# Side-chain replacements in a minibinder against a fungal thioesterase

The target was a thioesterase/thiol ester dehydrase-isomerase from Pezizomycotina.

Target sequence: MPYLRFSPKAGHLIEPLLTIFCQGFDHDLMSNHLQVVSATAAPKGTVTFSLTVPPTYGNRMGNLHGGAAALIFDVCTTSALAPIAKPGYWQYAGVTRQLSCSYLRPVPVGSTVTVYAEVVHAGRRVATIKGEIRDKNGNVAVTCEHLKVSIDPVGGAAPPKVGGKL

Starting minibinder sequence: MTIPERLDELVDDPDVKFSPMAIFWLQIFVEMAKDDPELRKALKRFLKKMSEKYDSEEIEEMLKRLD

The predicted pose of the binder on its target:
């Protein structure tokens, strides 16, 4: 079950917070570290986040781990679809076909960065989204290209038990 | 369908289901609401109803940001 269902309050439920904020590999990032700064729907879907790199996302040299950067981009570039998503059109955020990162500068643990994401193109089946991690001076430290495939049903029907209506 | 209309449709749906990204996307909609009064009103209605169903610090924080 890739999606959570909200339930009425009941004594046997683990916690409403767990129901609202799905557990998973990206839960800590989304719940505790990413902050939305801005978002636009036009002329392109964009979103900007602020992130202070936690020690647990560091590599052995005290810089942002390359795998953590990829996770940050997976979440942030997928989120650029939110402003443009509609019923039957990227409603379920699609699935990743390819995510490529280029590591240009180190990003020290404890530094505060901007993560910028922009939908370059979104068709019915495929979307290309770019991401950048920028330091406080605007220097690009890491870049991303994210290729996603839509999982929206033909004819607009939601897949069984897969997604929310947002 | 616009984002405000979509939120209004969901507020009365007794079988609302969210993707792992849906709650995070609500935070994105809160930021967009700064420049969209119709979205702000719809989002406030939706989040107030969700706060009645669930005890969530994140929902309460989003409500504060819309005031």
């Amino acid at each position: 079950m890739p999606y959570l269902r909200f339930s009425p309050k009941a004594g046997h439920l683990i916690e409403p917070l767990l129901t609202i904020f799905c557990q998973g590999f990206d839960h800590d990032l989304m719940s505790n570290h990413l902050q939305v700064v801005s978002a636009t729907a036009a002329p392109k879907g964009t979103v900007t986040f602020s992130l202070t790199v936690p020690p647990t996302y560091g590599n052995r040299m005290g810089n942002l781990h390359g795998g953590a950067a990829a996770l940050i981009f997976d979440v942030c570039t997928t989120s650029a679809l939110a402003p443009i998503a509609k019923p039957g059109y990227w409603q379920y955020a699609g699935v990743t076909r390819q995510l490529s990162c280029s590591y240009l500068r180190p990003v020290p643990v404890g530094s505060t960065v901007t993560v910028y994401a922009e939908v370059v193109h979104a068709g019915r089946r495929v979307a290309t989204i770019k991401g950048e991690i920028r330091d406080k001076n605007g220097n690009v430290a890491v870049t991303c290209e994210h290729l996603k495939v839509s999982i929206d049903p033909v004819g607009g029907a939601a897949p069984p038990k897969v997604g929310g209506k947002l | 369908m616009t984002i405000p209309e979509r939120l209004d449709e969901l507020v009365d749906d007794p079988d609302v289901k969210f993707s792992p990204m849906a709650i995070f996307w609500l935070q994105i909609f809160v930021e967009m609401a700064k420049d969209d009064p119709e979205l702000r009103k719809a989002l406030k209605r939706f989040l107030k109803k969700m706060s009645e169903k669930y005890d969530s610090e994140e929902i309460e924080e989003m409500l504060k940001r819309l005031d």

Every structure and effect described here was computed rather than measured.

## 1. Y54H

Replacing the binder's loop residue Tyr54 with histidine left predicted binding essentially unchanged. Tyrosine had rested against target Phe6, whereas the smaller, more polar histidine found no lasting partner. The binder moved, bringing its Phe24 against target Val36. The Phe6 contact appeared dispensable, and the starting design remained the parent sequence.

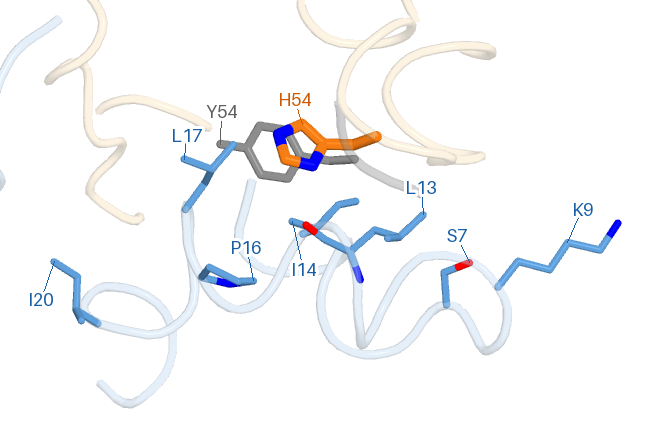
Y54H near target Ile14, Pro16 and Leu17, with the old side chain in gray, the new one in orange and target residues in blue. Dashes in these pictures mark polar contacts in a single prediction; the discussion ignores those that don't recur across predictions.

## 2. L7V and P20V

This double mutant ranked about level with the parent sequence. Position 7, in the binder's first helix, made no stable target contact with either side chain. In the second helix, Pro20 had only grazed target Met30, while valine lay against both Met30 and Phe21 as the binder shifted. The added hydrophobic contact brought no net gain, and neither replacement was kept.

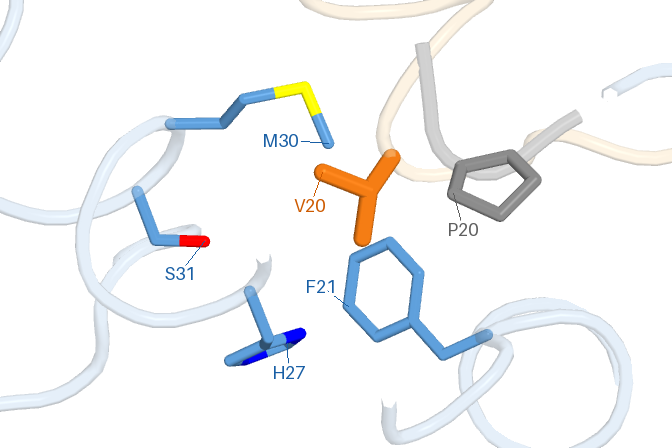
P20V beside target Phe21 and Met30, with the old binder superimposed on the new pose.

## 3. M1R

The M1R mutant ranked worse and was dropped. The binder's N-terminal methionine had leaned on Pro87 in a target loop, but with arginine the binder could not be placed reliably. A charged group may suit that nonpolar ring less well, although the uncertain structure left this unconfirmed.

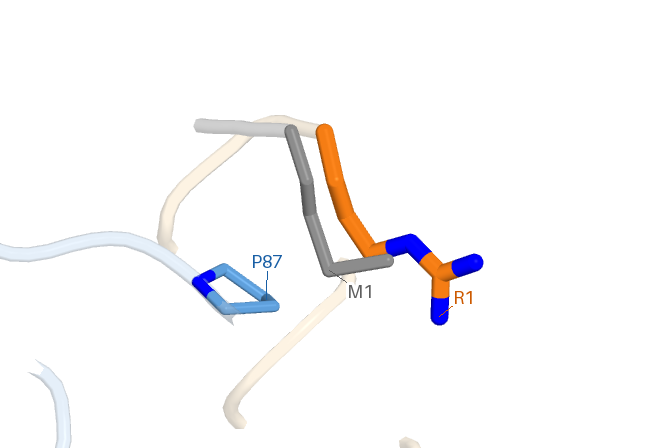
M1R near target Pro87, with the mutant overlaid on the earlier design's pose.

## 4. F24L

With F24L, in the binder's second helix, the modelled interface improved greatly. Phenylalanine had contacted a hydrophobic patch formed by target Met30, Leu34, Phe49 and Val75, and leucine kept all but Val75. The binder also resettled, and its neighbouring Trp25 gained a hydrogen bond to target Ser79. The smaller side chain probably let the helix seat better while still covering the patch. This mutant became the parent sequence.

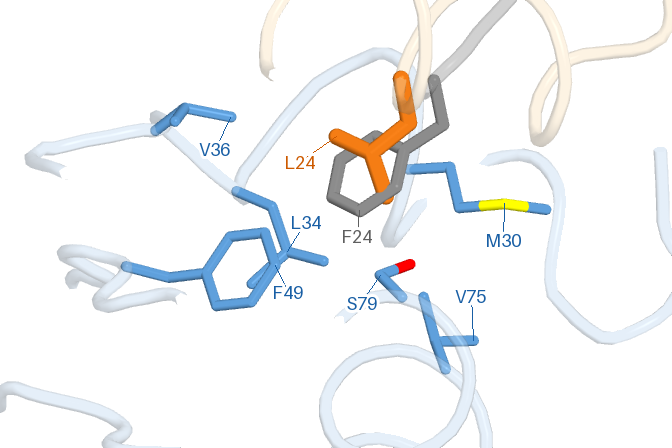
F24L among target Met30, Leu34, Phe49, Val75 and Ser79.

## 5. F29R and K53R

Together, F29R and K53R improved predicted binding. In the second helix, Phe29 had lain against target Ala82. Arginine instead donated hydrogen bonds to the backbone of Ala82 and Leu166, which a phenyl ring cannot do, and also rested against Leu166. In the third helix, Lys53 had lacked a regular partner, and Arg53 only brushed target His12.

The binder shifted, its Ile3 reaching target Lys86 and its Trp25 reaching target Thr78. Arg29 looked the likelier contributor, but neither replacement was tested alone. Both were carried forward.

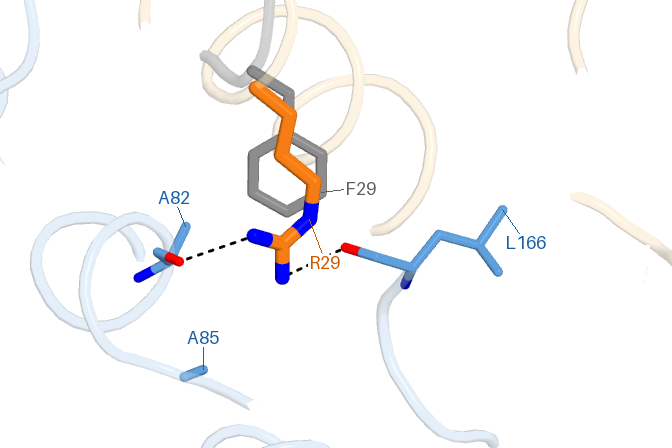
F29R with target Ala82, Ala85 and Leu166.

## 6. M32V

The M32V mutant ranked better and became the parent sequence. From the binder's second helix, methionine had stretched across target Ala39, Thr40, Ala41 and Pro83, whereas valine touched just Ala39 and Pro83. Elsewhere, binder Gln27 met target Val36, binder Ile28 reached target Phe49, and binder Arg29 hydrogen-bonded to the backbone of target Ala85. A compact hydrophobic residue here apparently let the rest of the helix fit more closely.

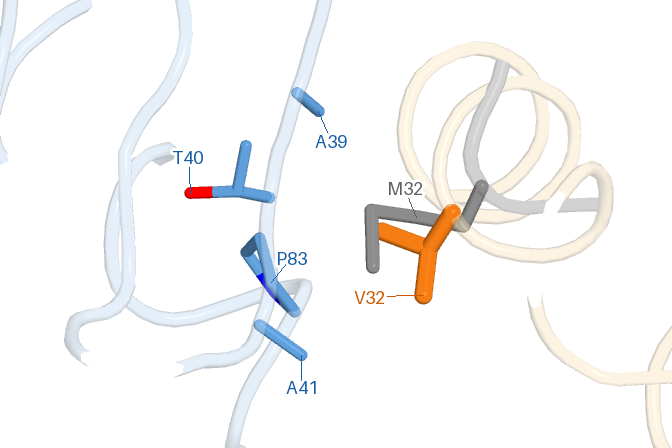
M32V next to target Ala39, Thr40, Ala41 and Pro83.

## 7. F18V and I28V

Combining F18V with I28V reduced predicted binding, so both were discarded. Phe18, in a binder loop, had lightly touched target Pro16, and valine lost that contact. In the second helix, Val28 retained target Val36, Val47, Ala82 and Pro83 but fell short of Phe49 and Ser79, which isoleucine had reached.

As the binder moved, its Ile3 met target Ala85 and its Trp25 lost the hydrogen bond to target Ser79. Valine, one carbon shorter, may have underfilled the pocket, though F18V could share the blame.

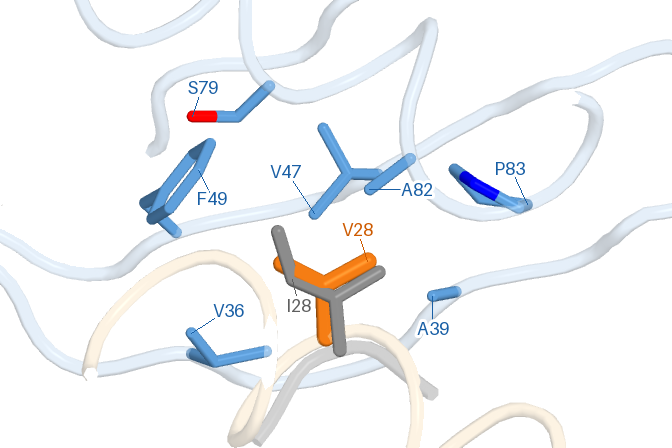
I28V surrounded by target Val36, Val47, Phe49, Ser79, Ala82 and Pro83.

## 8. I59F

I59F made no appreciable difference to predicted binding. Neither isoleucine nor the larger phenylalanine engaged the target consistently from this spot in the binder's fourth helix, so the ring had little to contribute. The parent sequence stayed as it was.

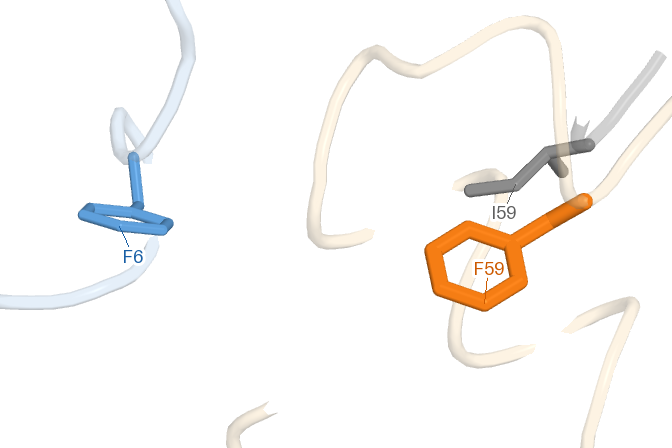
I59F with target Phe6.

## 9. Y54F

The modelled interface was about as good with Y54F as without it. The binder's loop tyrosine had by now been resting on target Ile14. Phenylalanine, which lacks the hydroxyl, met target Pro2 instead, in a shifted pose. As with histidine earlier, position 54 seemed to matter little, and tyrosine was retained.

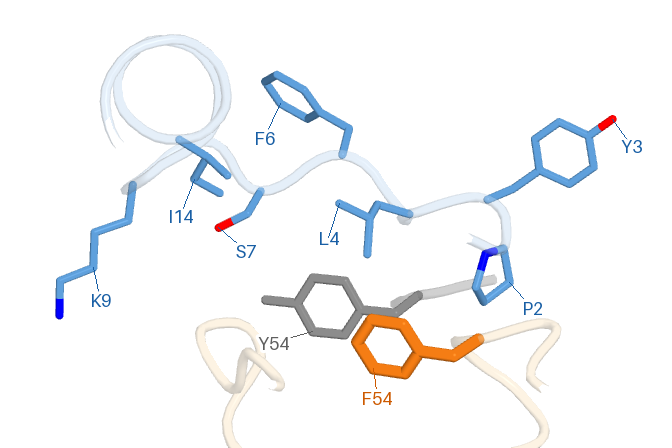
Y54F near target Pro2, Phe6 and Ile14.

## 10. S51I

The S51I mutant ranked about the same as the parent sequence and was not adopted. Neither the small polar serine nor the hydrophobic isoleucine formed a persistent target contact from the binder's third helix.

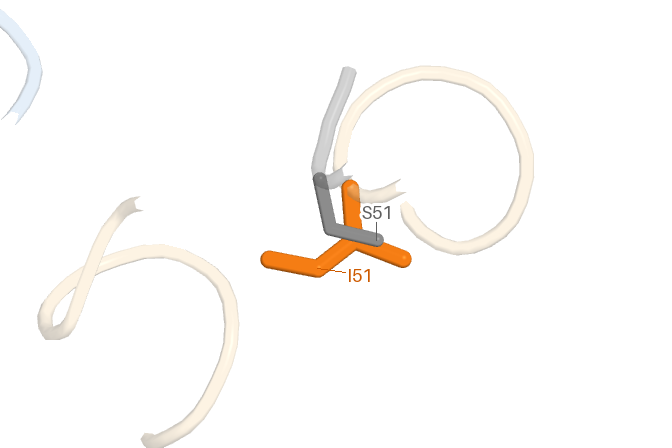
S51I, with no target residue near enough to be drawn.

## 11. I3Q

With I3Q, in the binder's first helix, the modelled interface deteriorated sharply. Isoleucine had lain against target Lys86, probably using the nonpolar stretch of that side chain, while polar glutamine held no contact.

The binder was repositioned. Its Met1 and Arg6 left target Pro87, and its Gln27 left target Val36. New contacts, from binder Phe18 to target Leu18 and from binder Ala22 and Trp25 to target Leu17, did not compensate. Ile3 may anchor the N-terminal end on the target loop, and it was kept.

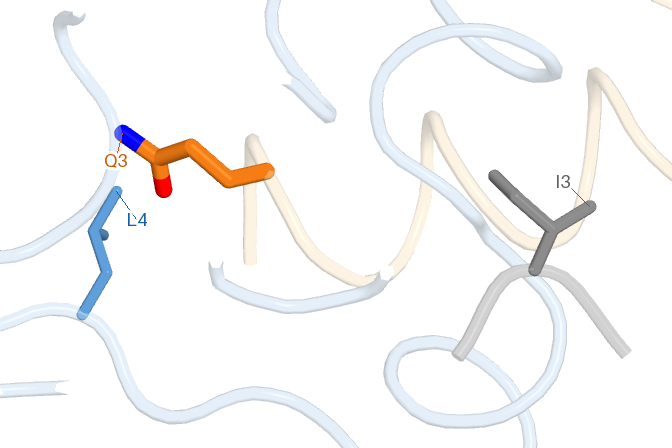
I3Q with target Leu4, the old binder being superimposed on the new pose.

## 12. E52D

Predicted binding was practically unchanged by E52D, in the binder's third helix. Glutamate had no regular partner, and the shorter aspartate only skimmed target Lys9. Although the charges were complementary, so slight an encounter apparently added little, and the replacement was set aside.

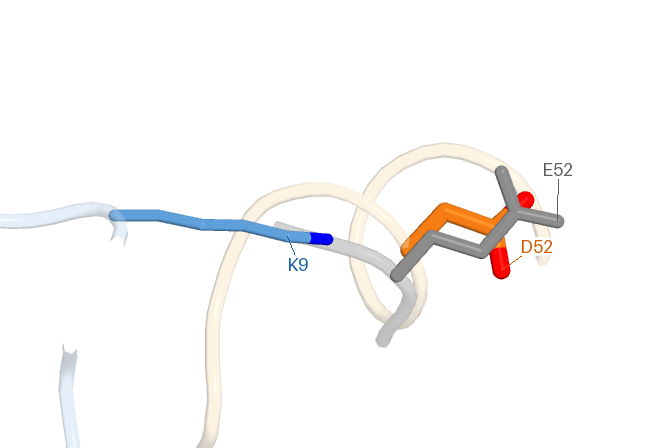
E52D beside target Lys9.

## 13. F18N

The F18N mutant ranked far worse and was rejected. Asparagine lost the faint contact between this binder loop and target Pro16. The binder also moved, separating its Gln27 from target Val36 and breaking its Arg29 hydrogen bond to target Ala85. Losing the Pro16 contact hardly explained so large an effect. The phenyl ring may instead support the binder's own fold, which would also fit the decline of the mutant containing F18V.

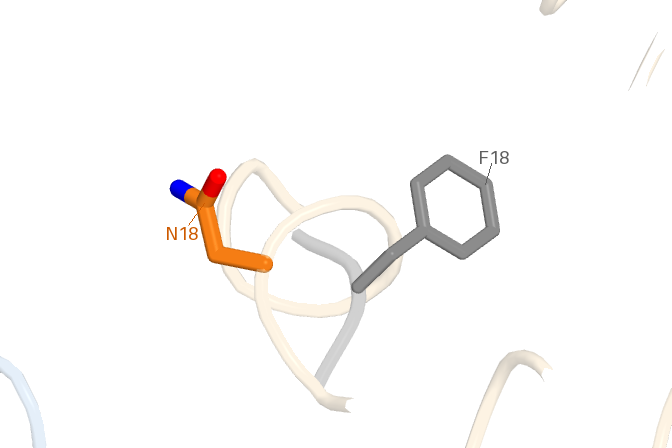
F18N, with the old binder superimposed on the new pose and no target residue within drawing range.

## 14. W25Y

W25Y was expected to hurt binding severely. From the second helix, tryptophan had spread across target Thr78, Ser79, Leu81, Ala82, Ala85 and Ala93 and hydrogen-bonded to Ser79. Tyrosine touched only Ser79, Ala82 and Lys165, without that bond.

Binder Ile3 gained target Pro87, but binder Arg6, Ile28 and Arg29 lost their respective links to target Pro87, Phe49 and Ala85. A single ring apparently could not replace the broad indole and its NH donor, so Trp25 stayed.

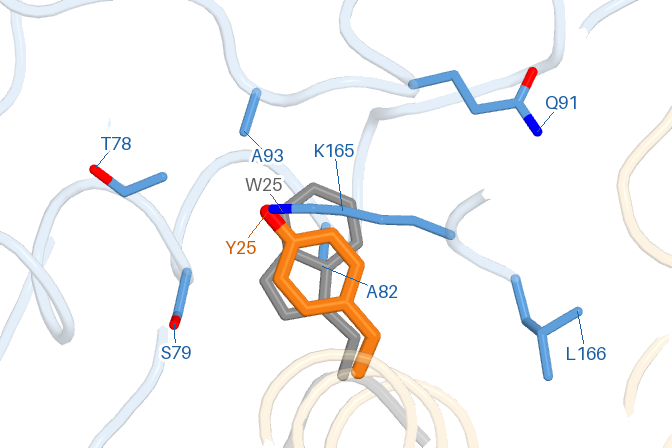
W25Y near target Thr78, Ser79, Ala82, Ala93 and Lys165.

## 15. W25I

W25I also reduced predicted binding, though less severely, and was not kept. Of tryptophan's target partners, isoleucine retained only Ala82, and its side chain could not hydrogen-bond. In the altered pose, binder Ile3 met target Ala85, but binder Ile28 left target Phe49 and Ala82, and binder Arg29 lost its bond to Ala85. Hydrophobicity alone seemed insufficient here. The contacts did not explain why isoleucine fared better than tyrosine.

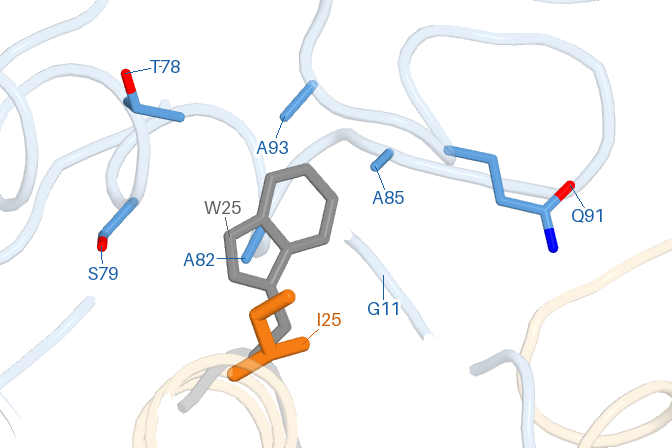
W25I near target Thr78, Ser79, Ala82, Ala85 and Ala93.

## 16. V32N

The V32N mutant ranked much worse than the parent sequence, which was retained. The binder's valine had sat against target Ala39 and Pro83, and with asparagine no trustworthy arrangement of the complex emerged. Those nonpolar side chains offer an amide no hydrogen-bonding partner, so polarity was a plausible cause.

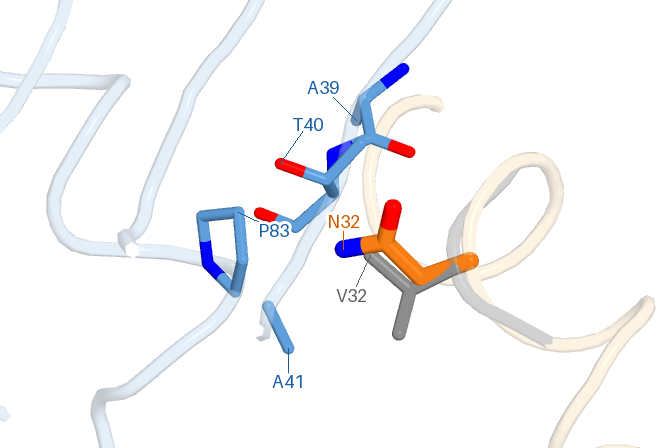
V32N near target Ala39 and Pro83, with the mutant overlaid on the earlier design's pose.

## 17. L24F

Restoring phenylalanine with L24F made the modelled interface deteriorate greatly. The binder's leucine had contacted target Met30 and Phe49, whereas the ring met Leu34, Val36, Phe49 and Val75. The binder shifted, and although its Ile3 gained target Pro87, its Trp25 lost target Thr78 and the Ser79 hydrogen bond, and its Ile28 lost target Phe49. The bulkier residue seemed to gain contacts at its neighbours' expense, so leucine stayed.

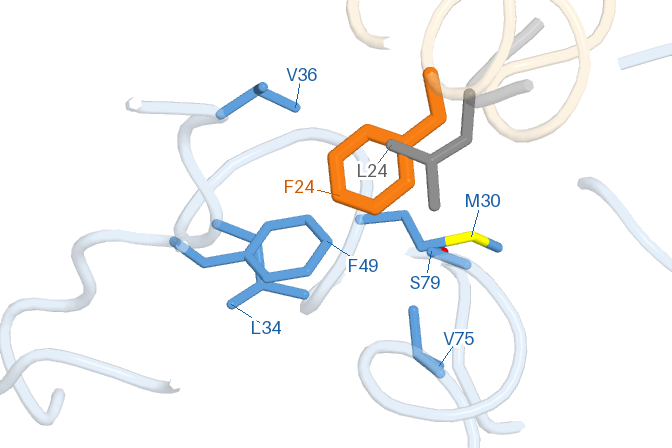
L24F among target Met30, Leu34, Val36, Phe49, Val75 and Ser79.

## 18. K17D and L24F

Pairing K17D with L24F lowered predicted binding, though less than L24F alone. In a binder loop, Lys17 had no lasting partner, and aspartate just grazed target Leu166. Phe24 added target Leu34 and Val75 to leucine's Met30 and Phe49.

Binder Val16, Met21 and Ile28 gained target Leu166, Val75 and Ala39, respectively, but binder Trp25 lost target Thr78 and Ser79, hydrogen bond included. The charge reversal may have softened the penalty, yet phenylalanine again appeared to unseat the tryptophan. Neither replacement was kept.

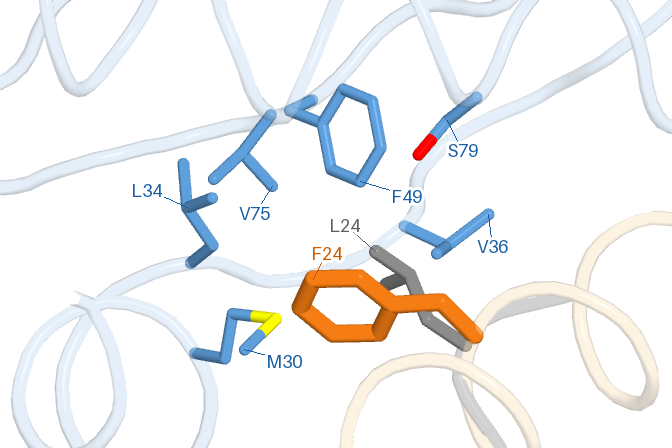
L24F in the double mutant, with target Met30, Leu34, Phe49, Val75 and Ser79.

## 19. R29Y and E31W

R29Y and E31W, both in the second helix, were together expected to hurt binding badly. Tyr29 rested on target Ala82 but lacked arginine's hydrogen bond to the Ala85 backbone. Trp31 added target Val37 to glutamate's partners on the same strand, Ser38 and Ala39.

The binder moved, bringing its Asp13, Pro20 and Leu24 against target Lys9, Ser31 and Leu34, respectively. However, its Arg6 left target Pro87, and its Trp25 left target Thr78 and Ala85. The lost bond, the added bulk or both could have been responsible, and the parent sequence stood.

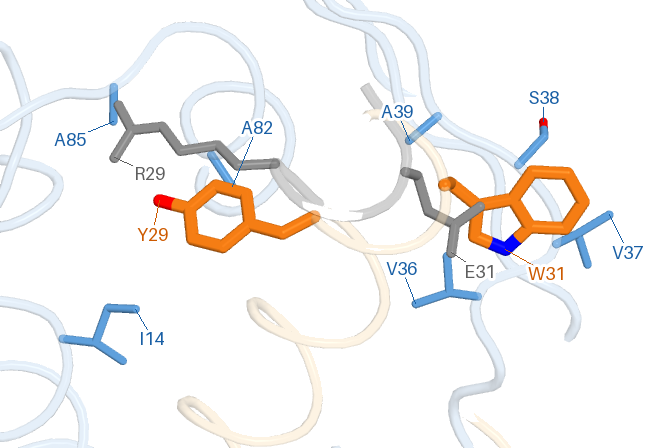
R29Y and E31W with target Val37, Ser38, Ala39, Ala82 and Ala85.

## What the predictions favor for this target

The best design carried F24L, F29R, M32V and K53R. It ranked far better than the starting design, and its interface was modelled with confidence.

Final sequence: MTIPERLDELVDDPDVKFSPMAILWLQIRVEVAKDDPELRKALKRFLKKMSERYDSEEIEEMLKRLD

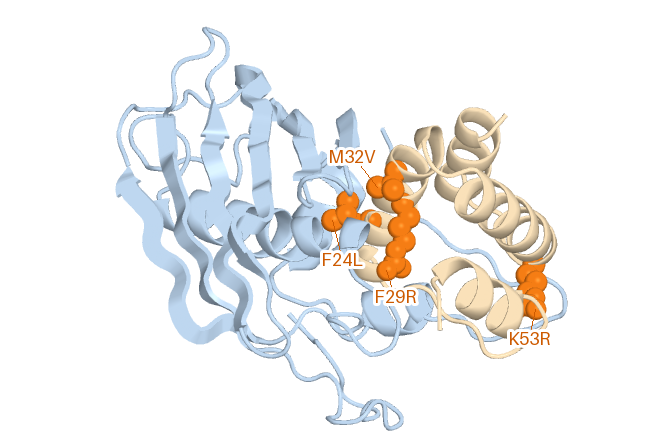
The final complex, with the target in pale blue, the binder in pale orange and side chains that differ from the start as orange spheres.

The binder's second helix carried most of the interface. The predictions favored tryptophan at position 25, covering the target surface around Ala82 and hydrogen-bonding to Ser79. Around it they favored aliphatic residues of fitting size: leucine at 24 against target Met30 and Phe49, valine at 32 against target Ala39 and Pro83, and probably isoleucine at 28, reaching target Val36, Val47 and Phe49. Arginine at 29 supplied a hydrogen bond to the target backbone, although it was only tested alongside other replacements.

Outside that helix, the predictions favored keeping binder Met1 and Ile3 against the target's Lys86–Pro87 loop, and retaining binder Phe18 despite its slight contact. The replacements tried at binder positions 51, 52, 54 and 59 made little difference.

The predictions argued against phenylalanine at binder position 24, smaller residues at 25, and polar or charged replacements at 1, 3, 18 and 32. Extra contacts from one large side chain tended not to pay when they loosened Trp25's fit against the target.